This site, on a selenoprotein F/M domain-containing protein from Entamoeba, posed a mixed chemical problem. Its strands presented hydrophobic side chains alongside polar backbone groups, with charged residues nearby. A binder that covers such a surface displaces water, and must compensate the polar groups it buries.

Target sequence: MILFILLFSLCLSLDSSKYFKTSIETRVVCTRGEGVSTFLEEEVKNYPMVIFMINQKTKDVMKFYNIAGDIIEELDISNYSFKQIVDALDERGFRQFYKEK

Starting 93-residue minibinder: SKKKKEYKKAKKEFKKEAKEFIEELKEEGEEVEEIEDEEYEDIEIFDDFDEKLFKLANNPKRMKKVTELNSKFIEAVNKEEELIEEEEEEKEQ

Co-folded model of the target and the binder:
Amino acid sequence: MILFILLFSLCLSLDSSKYFKTSIETRVVCTRGEGVSTFLEEEVKNYPMVIFMINQKTKDVMKFYNIAGDIIEELDISNYSFKQIVDALDERGFRQFYKEK
Amino acid sequence: SKKKKEYKKAKKEFKKEAKEFIEELKEEGEEVEEIEDEEYEDIEIFDDFDEKLFKLANNPKRMKKVTELNSKFIEAVNKEEELIEEEEEEKEQ
Repeated sequence: MILFILLFSLCLSLDSSKYFKTSIETRVVCTRGEGVSTFLEEEVKNYPMVIFMINQKTKDVMKFYNIAGDIIEELDISNYSFKQIVDALDERGFRQFYKEK
Repeated sequence: SKKKKEYKKAKKEFKKEAKEFIEELKEEGEEVEEIEDEEYEDIEIFDDFDEKLFKLANNPKRMKKVTELNSKFIEAVNKEEELIEEEEEEKEQ
């Protein structure tokens, strides 16, 4: 039982004792940043723990949450390229589930 | 108009998915504020609602549902923005 629980935790997230889910938040529909827009159109579907949310009162941000839904890190991604967004997610372990397929 | 029809379709899909997800959360024991049918017609009211549902997404299955629901919400917002811009241009003749 204990070993299975430990293995399950590792499978969920390599660094997930902290990072569990992510929101990318922009003003309306069309993001202003080309990198952000490209990521949302082409790549976000490969990240099941990443969600796009509309927030009219913010610039383009990426928020990282623990499993309880507490914000543990927030990045201003207004000027991020597509690669910088992917790298930020990969550095925090969010891509491992899709990379295997 | 064509844009109005697309907006109504997107809103209907969002409403269906939102109701289904809320019922699943309730069956799992979560306390979720019910949204009346009239409120589903004003999709902009869902801003706090999306955050509330996202906070409850504490496992991968729930995250998948929230992601799918939010995709439909965003699609509906896109159609609404296009409709509003079209109507404003017509008034400025």

All structures and binding effects here came from computation rather than measurement. Each variant was made from, and compared with, the best design so far, called the template. Substitutions were always in the binder.

## Variant 1

Changing phenylalanine 54 to valine, asparagine 70 to glutamine and asparagine 78 to aspartate was predicted to weaken binding greatly. In the template, Phe54 of helix 2 lay against target Lys21, Ser23, Ile51, Met53 and Tyr65, while Asn70 of helix 3 hydrogen-bonded to the target's Phe52 backbone. Asn78 only grazed the target. No reliable complex emerged, and the three effects could not be separated.

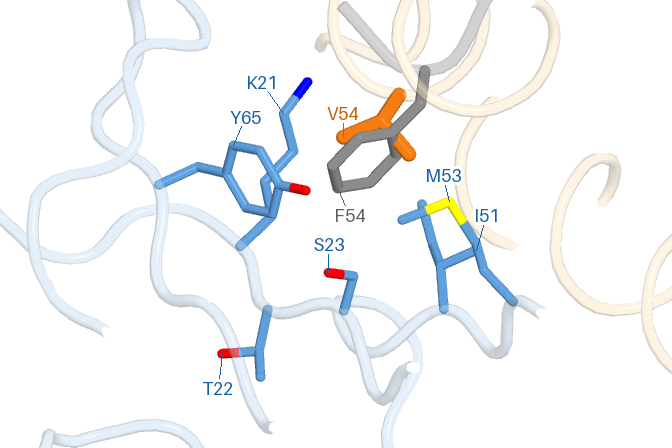
Phenylalanine 54 to valine, with the old side chain gray, the new one orange, and target residues including Lys21, Ile51 and Tyr65 blue. These views use one predicted model apiece and draw its polar contacts as dashes; a bond that most other predictions lack is treated as absent in the text.

## Variant 2

With phenylalanine 54 to methionine and phenylalanine 73 to tyrosine, computed binding went down. Met54 kept the same partners, though a flexible chain may have fitted them less well than a ring. In helix 3, Tyr73 lost a faint contact with target Ile54, and binder Asp50 settled against target Met53.

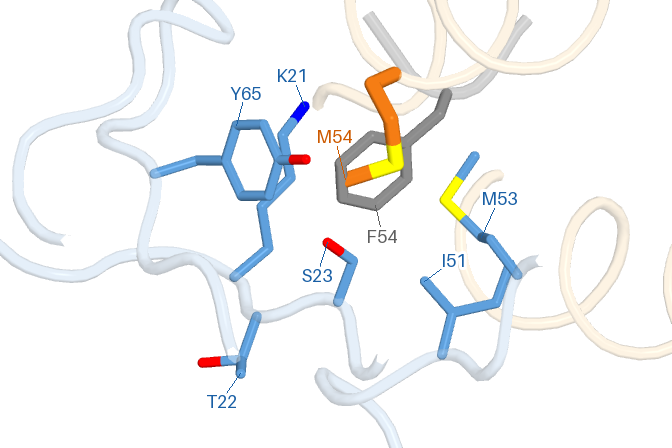
Phenylalanine 54 to methionine, beside target Lys21, Ile51, Met53 and Tyr65.

## Variant 3

Phenylalanine 54 to asparagine, asparagine 58 to serine and isoleucine 74 to valine together underperformed badly in silico. The binder could not be placed with confidence. Removing the ring and shortening Ile74, which had covered target Phe52 and Ile54, plausibly cost hydrophobic burial.

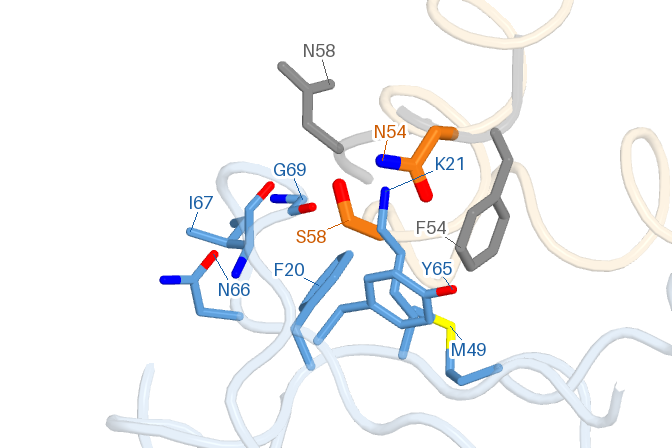
Phenylalanine 54 to asparagine and asparagine 58 to serine, overlaid on the template's pose near target Phe20, Lys21 and Tyr65.

## Variant 4

Predicted affinity decreased sharply with asparagine 58 to tyrosine and proline 60 to isoleucine. Loop residue Asn58 and Pro60, early in helix 3, had only brushed the target around Phe20. Such light contacts did not explain why the docking became uncertain; a disturbed turn was one possibility.

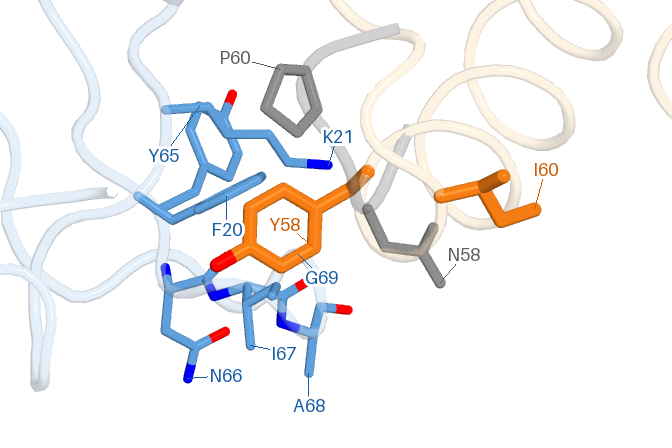
Asparagine 58 to tyrosine and proline 60 to isoleucine, overlaid on the template's pose near target Phe20 and Ile67.

## Variant 5

Lysine 55 to isoleucine left computed binding about level. This helix 2 position gave up a salt bridge to target Asp70 and made a backbone hydrogen bond to target Lys21, suggesting that the charge pair was dispensable.

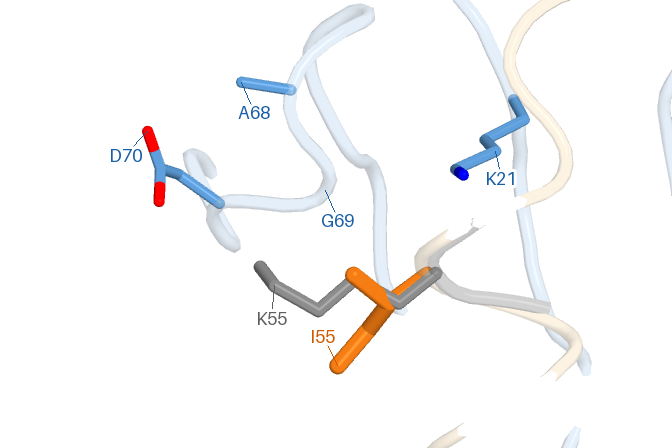
Lysine 55 to isoleucine, near target Lys21 and Asp70.

## Variant 6

Threonine 67 to valine, in helix 3, made little difference to predicted affinity. Swapping a hydroxyl for a methyl firmed up contact with target Ile51, and binder Met63 reached target Val50 and Ile51, without evident benefit.

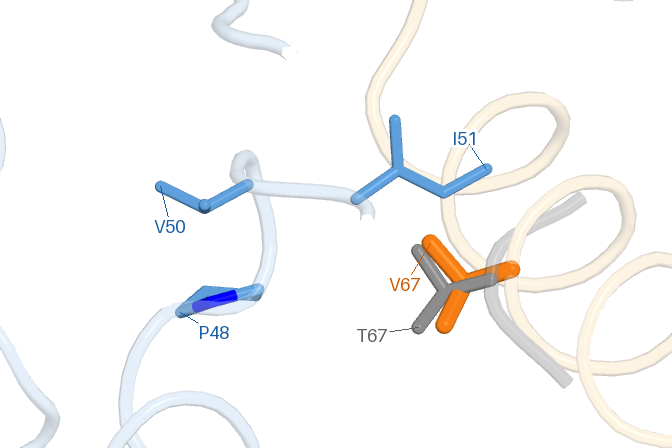
Threonine 67 to valine, beside target Pro48, Val50 and Ile51.

## Variant 7

Asparagine 78 to tryptophan performed much like the template in silico. The asparagine had skimmed target Val29, whereas the indole rested on Glu41 in a target helix. That extra surface brought no net gain.

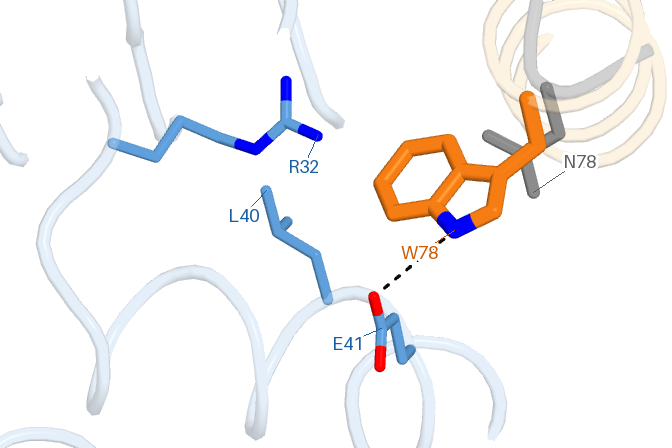
Asparagine 78 to tryptophan near target Arg32, Leu40 and Glu41, with the old binder overlaid on the new pose.

## Variant 8

After phenylalanine 73 to isoleucine, computed binding hardly moved. Only a marginal contact with target Ile54 disappeared, so the ring seemed to contribute little in this template.

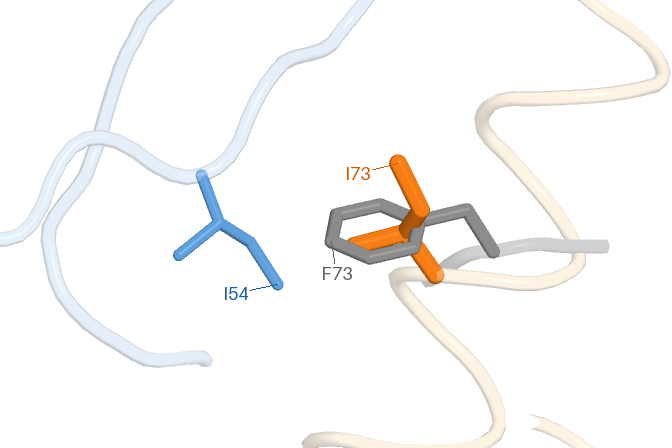
Phenylalanine 73 to isoleucine, near target Ile54.

## Variant 9

Methionine 63 to leucine was predicted to diminish binding. Leucine kept this helix 3 position's contacts with target Lys21 and Met49 and even added Phe20. The contacts therefore did not explain the decline, though the unbranched methionine may have fitted more comfortably.

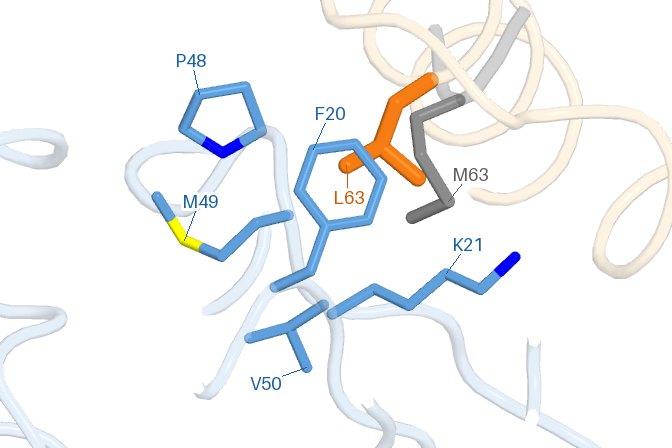
Methionine 63 to leucine, among target Phe20, Lys21 and Met49.

## Variant 10

Combining phenylalanine 54 to leucine, asparagine 58 to isoleucine and methionine 63 to tryptophan sent computed binding far down. No trustworthy arrangement remained. Both Phe54 and Met63 had leaned on target Lys21, and reshaping the two together may have spoiled that fit despite their hydrophobic replacements.

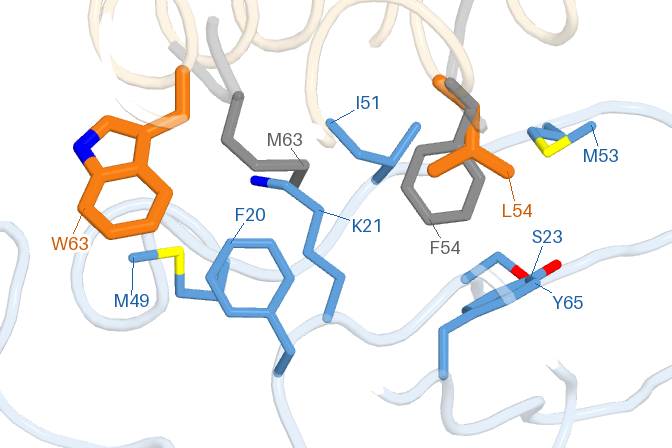
Phenylalanine 54 to leucine and methionine 63 to tryptophan, near target Lys21, Met49 and Ile51.

## Variant 11

Aspartate 50 to isoleucine with threonine 67 to tyrosine left predicted affinity essentially unchanged. Ile50, in helix 2, stayed peripheral. Tyr67 hydrogen-bonded to the backbone of target Val44 and Lys45 and lay against Lys45 and Pro48, perhaps only replacing interactions with water.

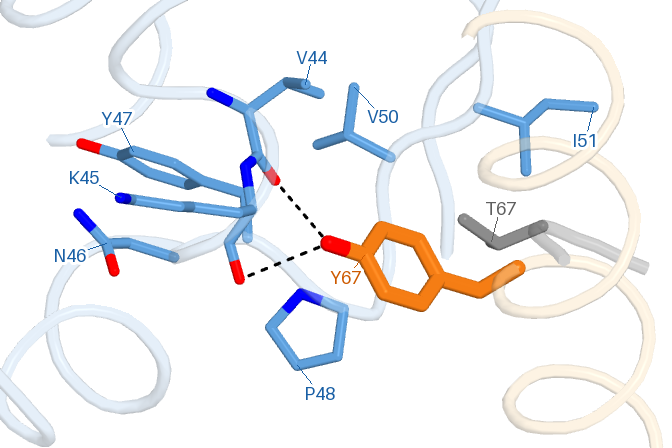
Threonine 67 to tyrosine, beside target Val44, Lys45 and Pro48.

## Variant 12

Phenylalanine 54 to aspartate plus asparagine 78 to serine was predicted to weaken binding severely. The model found no dependable pose. A carboxylate facing target Ile51, Met53 and Tyr65 would be costly to bury, making it the likelier cause.

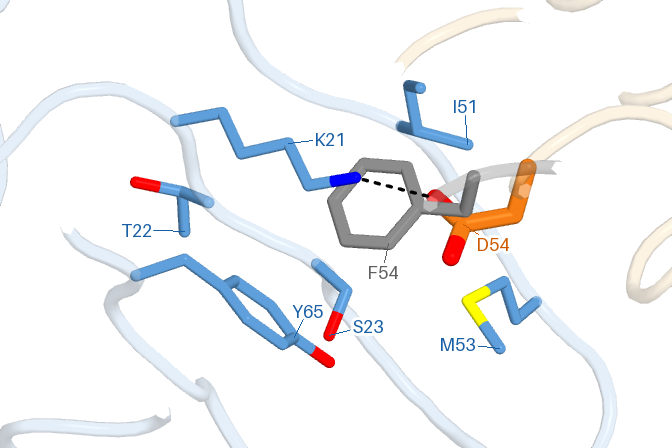
Phenylalanine 54 to aspartate, near target Ile51, Met53 and Tyr65.

## Variant 13

Glutamate 51 to lysine with glutamate 80 to tyrosine was predicted to boost binding greatly. In helix 2, Glu51 had just reached target Met53; lysine lay along it and hydrogen-bonded to the target's Ile54 backbone, a suitable use of a long chain with a donor at its tip. In helix 3, Tyr80 covered target Val29, where glutamate had made no lasting contact.

Binder Glu81 also gained a hydrogen bond to the Val29 backbone, and binder Ile43 and Val77 met target Ile54 and Phe52, respectively. Neither substitution was tested alone, and both entered the new template.

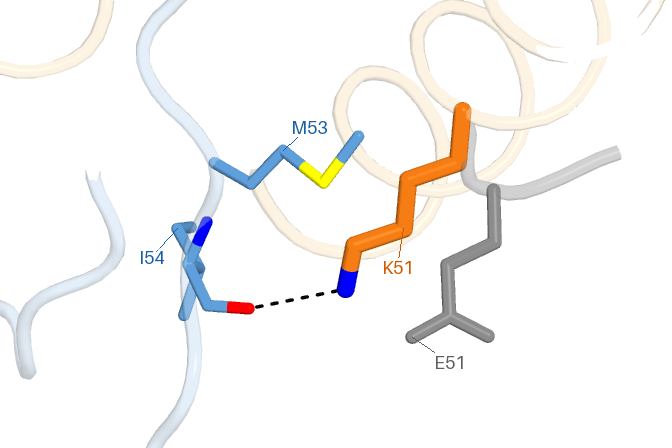
Glutamate 51 to lysine, beside target Met53 and Ile54.

## Variant 14

Asparagine 58 to aspartate had no appreciable effect on computed binding. Both residues only skirted target Phe20 and Ile67, so this loop position apparently tolerated a charge of similar shape.

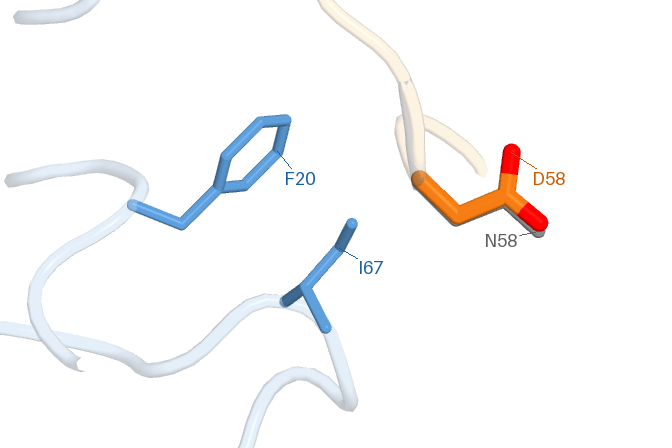
Asparagine 58 to aspartate, near target Phe20 and Ile67.

## Variant 15

With asparagine 70 to isoleucine and glutamate 81 to leucine, predicted affinity decreased steeply. Ile70 touched target Ile51 and Met53 but could not hydrogen-bond to the Phe52 backbone. Leu81 met target Val28, forfeiting glutamate's bond to the Val29 backbone and its salt bridge to Arg32. Binder Ile43 and Asp47 also let go of target Ile54. New hydrophobic contacts apparently could not compensate.

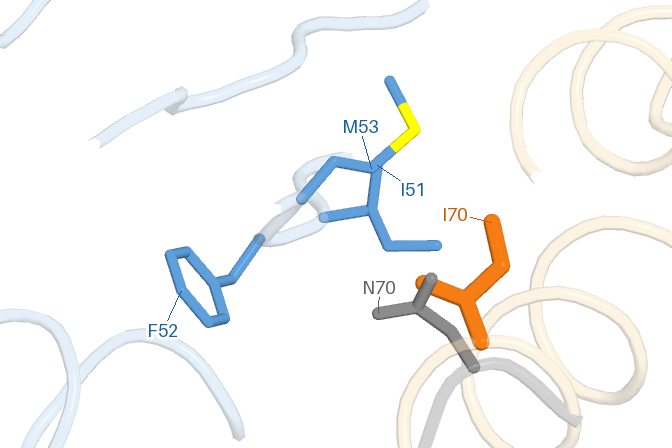
Asparagine 70 to isoleucine near target Ile51, Phe52 and Met53, with the old binder overlaid on the new pose.

## Variant 16

Asparagine 70 to leucine, alone, underperformed by a wide margin in silico. No convincing complex formed. Leucine resembles asparagine in size but lacks its amide, pointing to the hydrogen bond with the target's Phe52 backbone as important. Glutamine in variant 1 had an amide but a longer reach, so geometry may also have mattered.

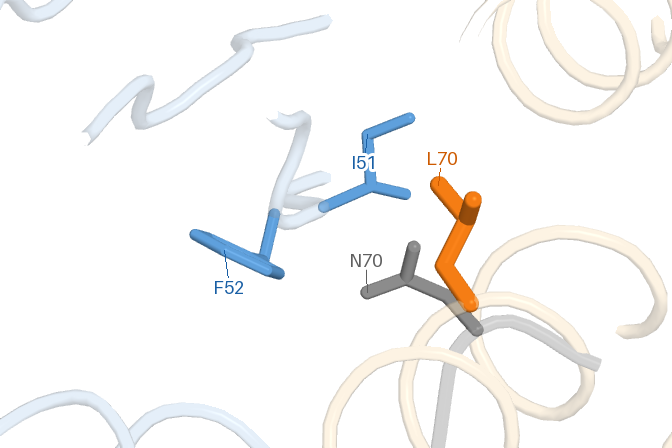
Asparagine 70 to leucine, overlaid on the template's pose beside target Ile51 and Phe52.

## Variant 17

Computed binding went up with valine 66 to leucine. Both side chains sat against target Ile51 from helix 3, and binder Thr67 lost a hydrogen bond to the target's Pro48 backbone, so the contacts offered no clear explanation. Leucine may have filled the space better or stabilized the helix. It was carried forward.

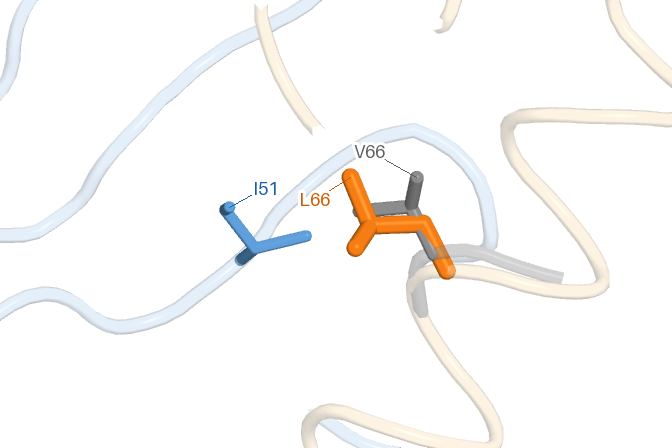
Valine 66 to leucine, beside target Ile51.

## Variant 18

Threonine 67 to serine, serine 71 to glutamine and asparagine 78 to phenylalanine were together predicted to strengthen binding. Ser67 stayed against target Pro48. Gln71 reached target Lys45 and Phe78 covered target Leu40 and Glu41, both from positions previously lacking stable contacts, while binder Met63 added target Ile51. Broader coverage of the target helix may have helped, although tryptophan at 78 had been neutral earlier. All three were kept, with their individual shares unknown.

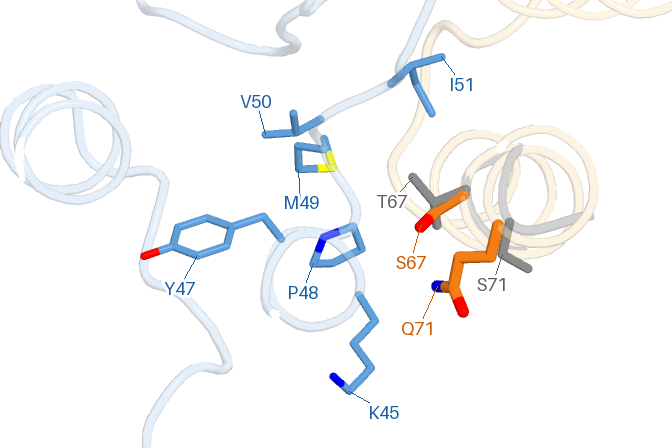
Threonine 67 to serine and serine 71 to glutamine, near target Lys45 and Pro48.

## What the predictions favored

Variant 18 was the best design overall. It carried Lys51, Leu66, Ser67, Gln71, Phe78 and Tyr80, had a confidently modelled interface and far outperformed the start in silico.

Final sequence: SKKKKEYKKAKKEFKKEAKEFIEELKEEGEEVEEIEDEEYEDIEIFDDFDKKLFKLANNPKRMKKLSELNQKFIEAVFKYEELIEEEEEEKEQ

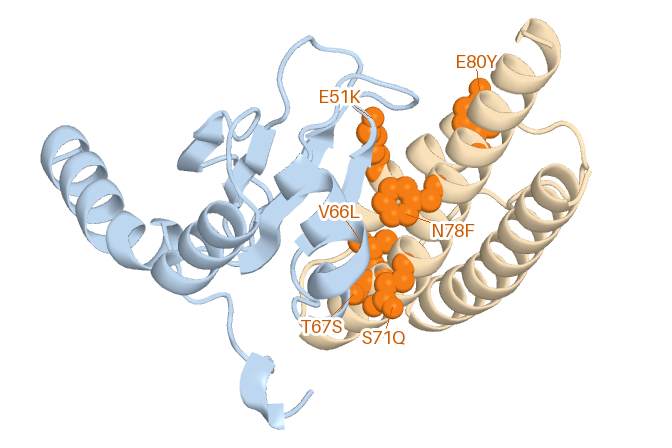
The final complex, with the target pale blue, the binder pale orange and side chains differing from the start as orange spheres.

The predictions favored hydrophobic cover over the target's Ile51–Ile54 strand, with partners for its backbone. On the binder, that meant an aromatic ring at 54, methionine at 63, leucine at 66 and asparagine's short amide at 70. Supported only in combination were lysine at 51 reaching the target's Ile54 backbone, tyrosine at 80 and glutamate at 81 engaging the target's Val29 loop, and glutamine at 71 and phenylalanine at 78 against the target helix.

Binder positions 55 and 67 were tolerant, and added contacts alone did not ensure better predicted binding. The changes to avoid were hydrophobic replacements for Asn70, leucine at 63, bulky residues at 58 and 60 together, and loss of Phe54, which was never tested alone but always accompanied lower computed binding.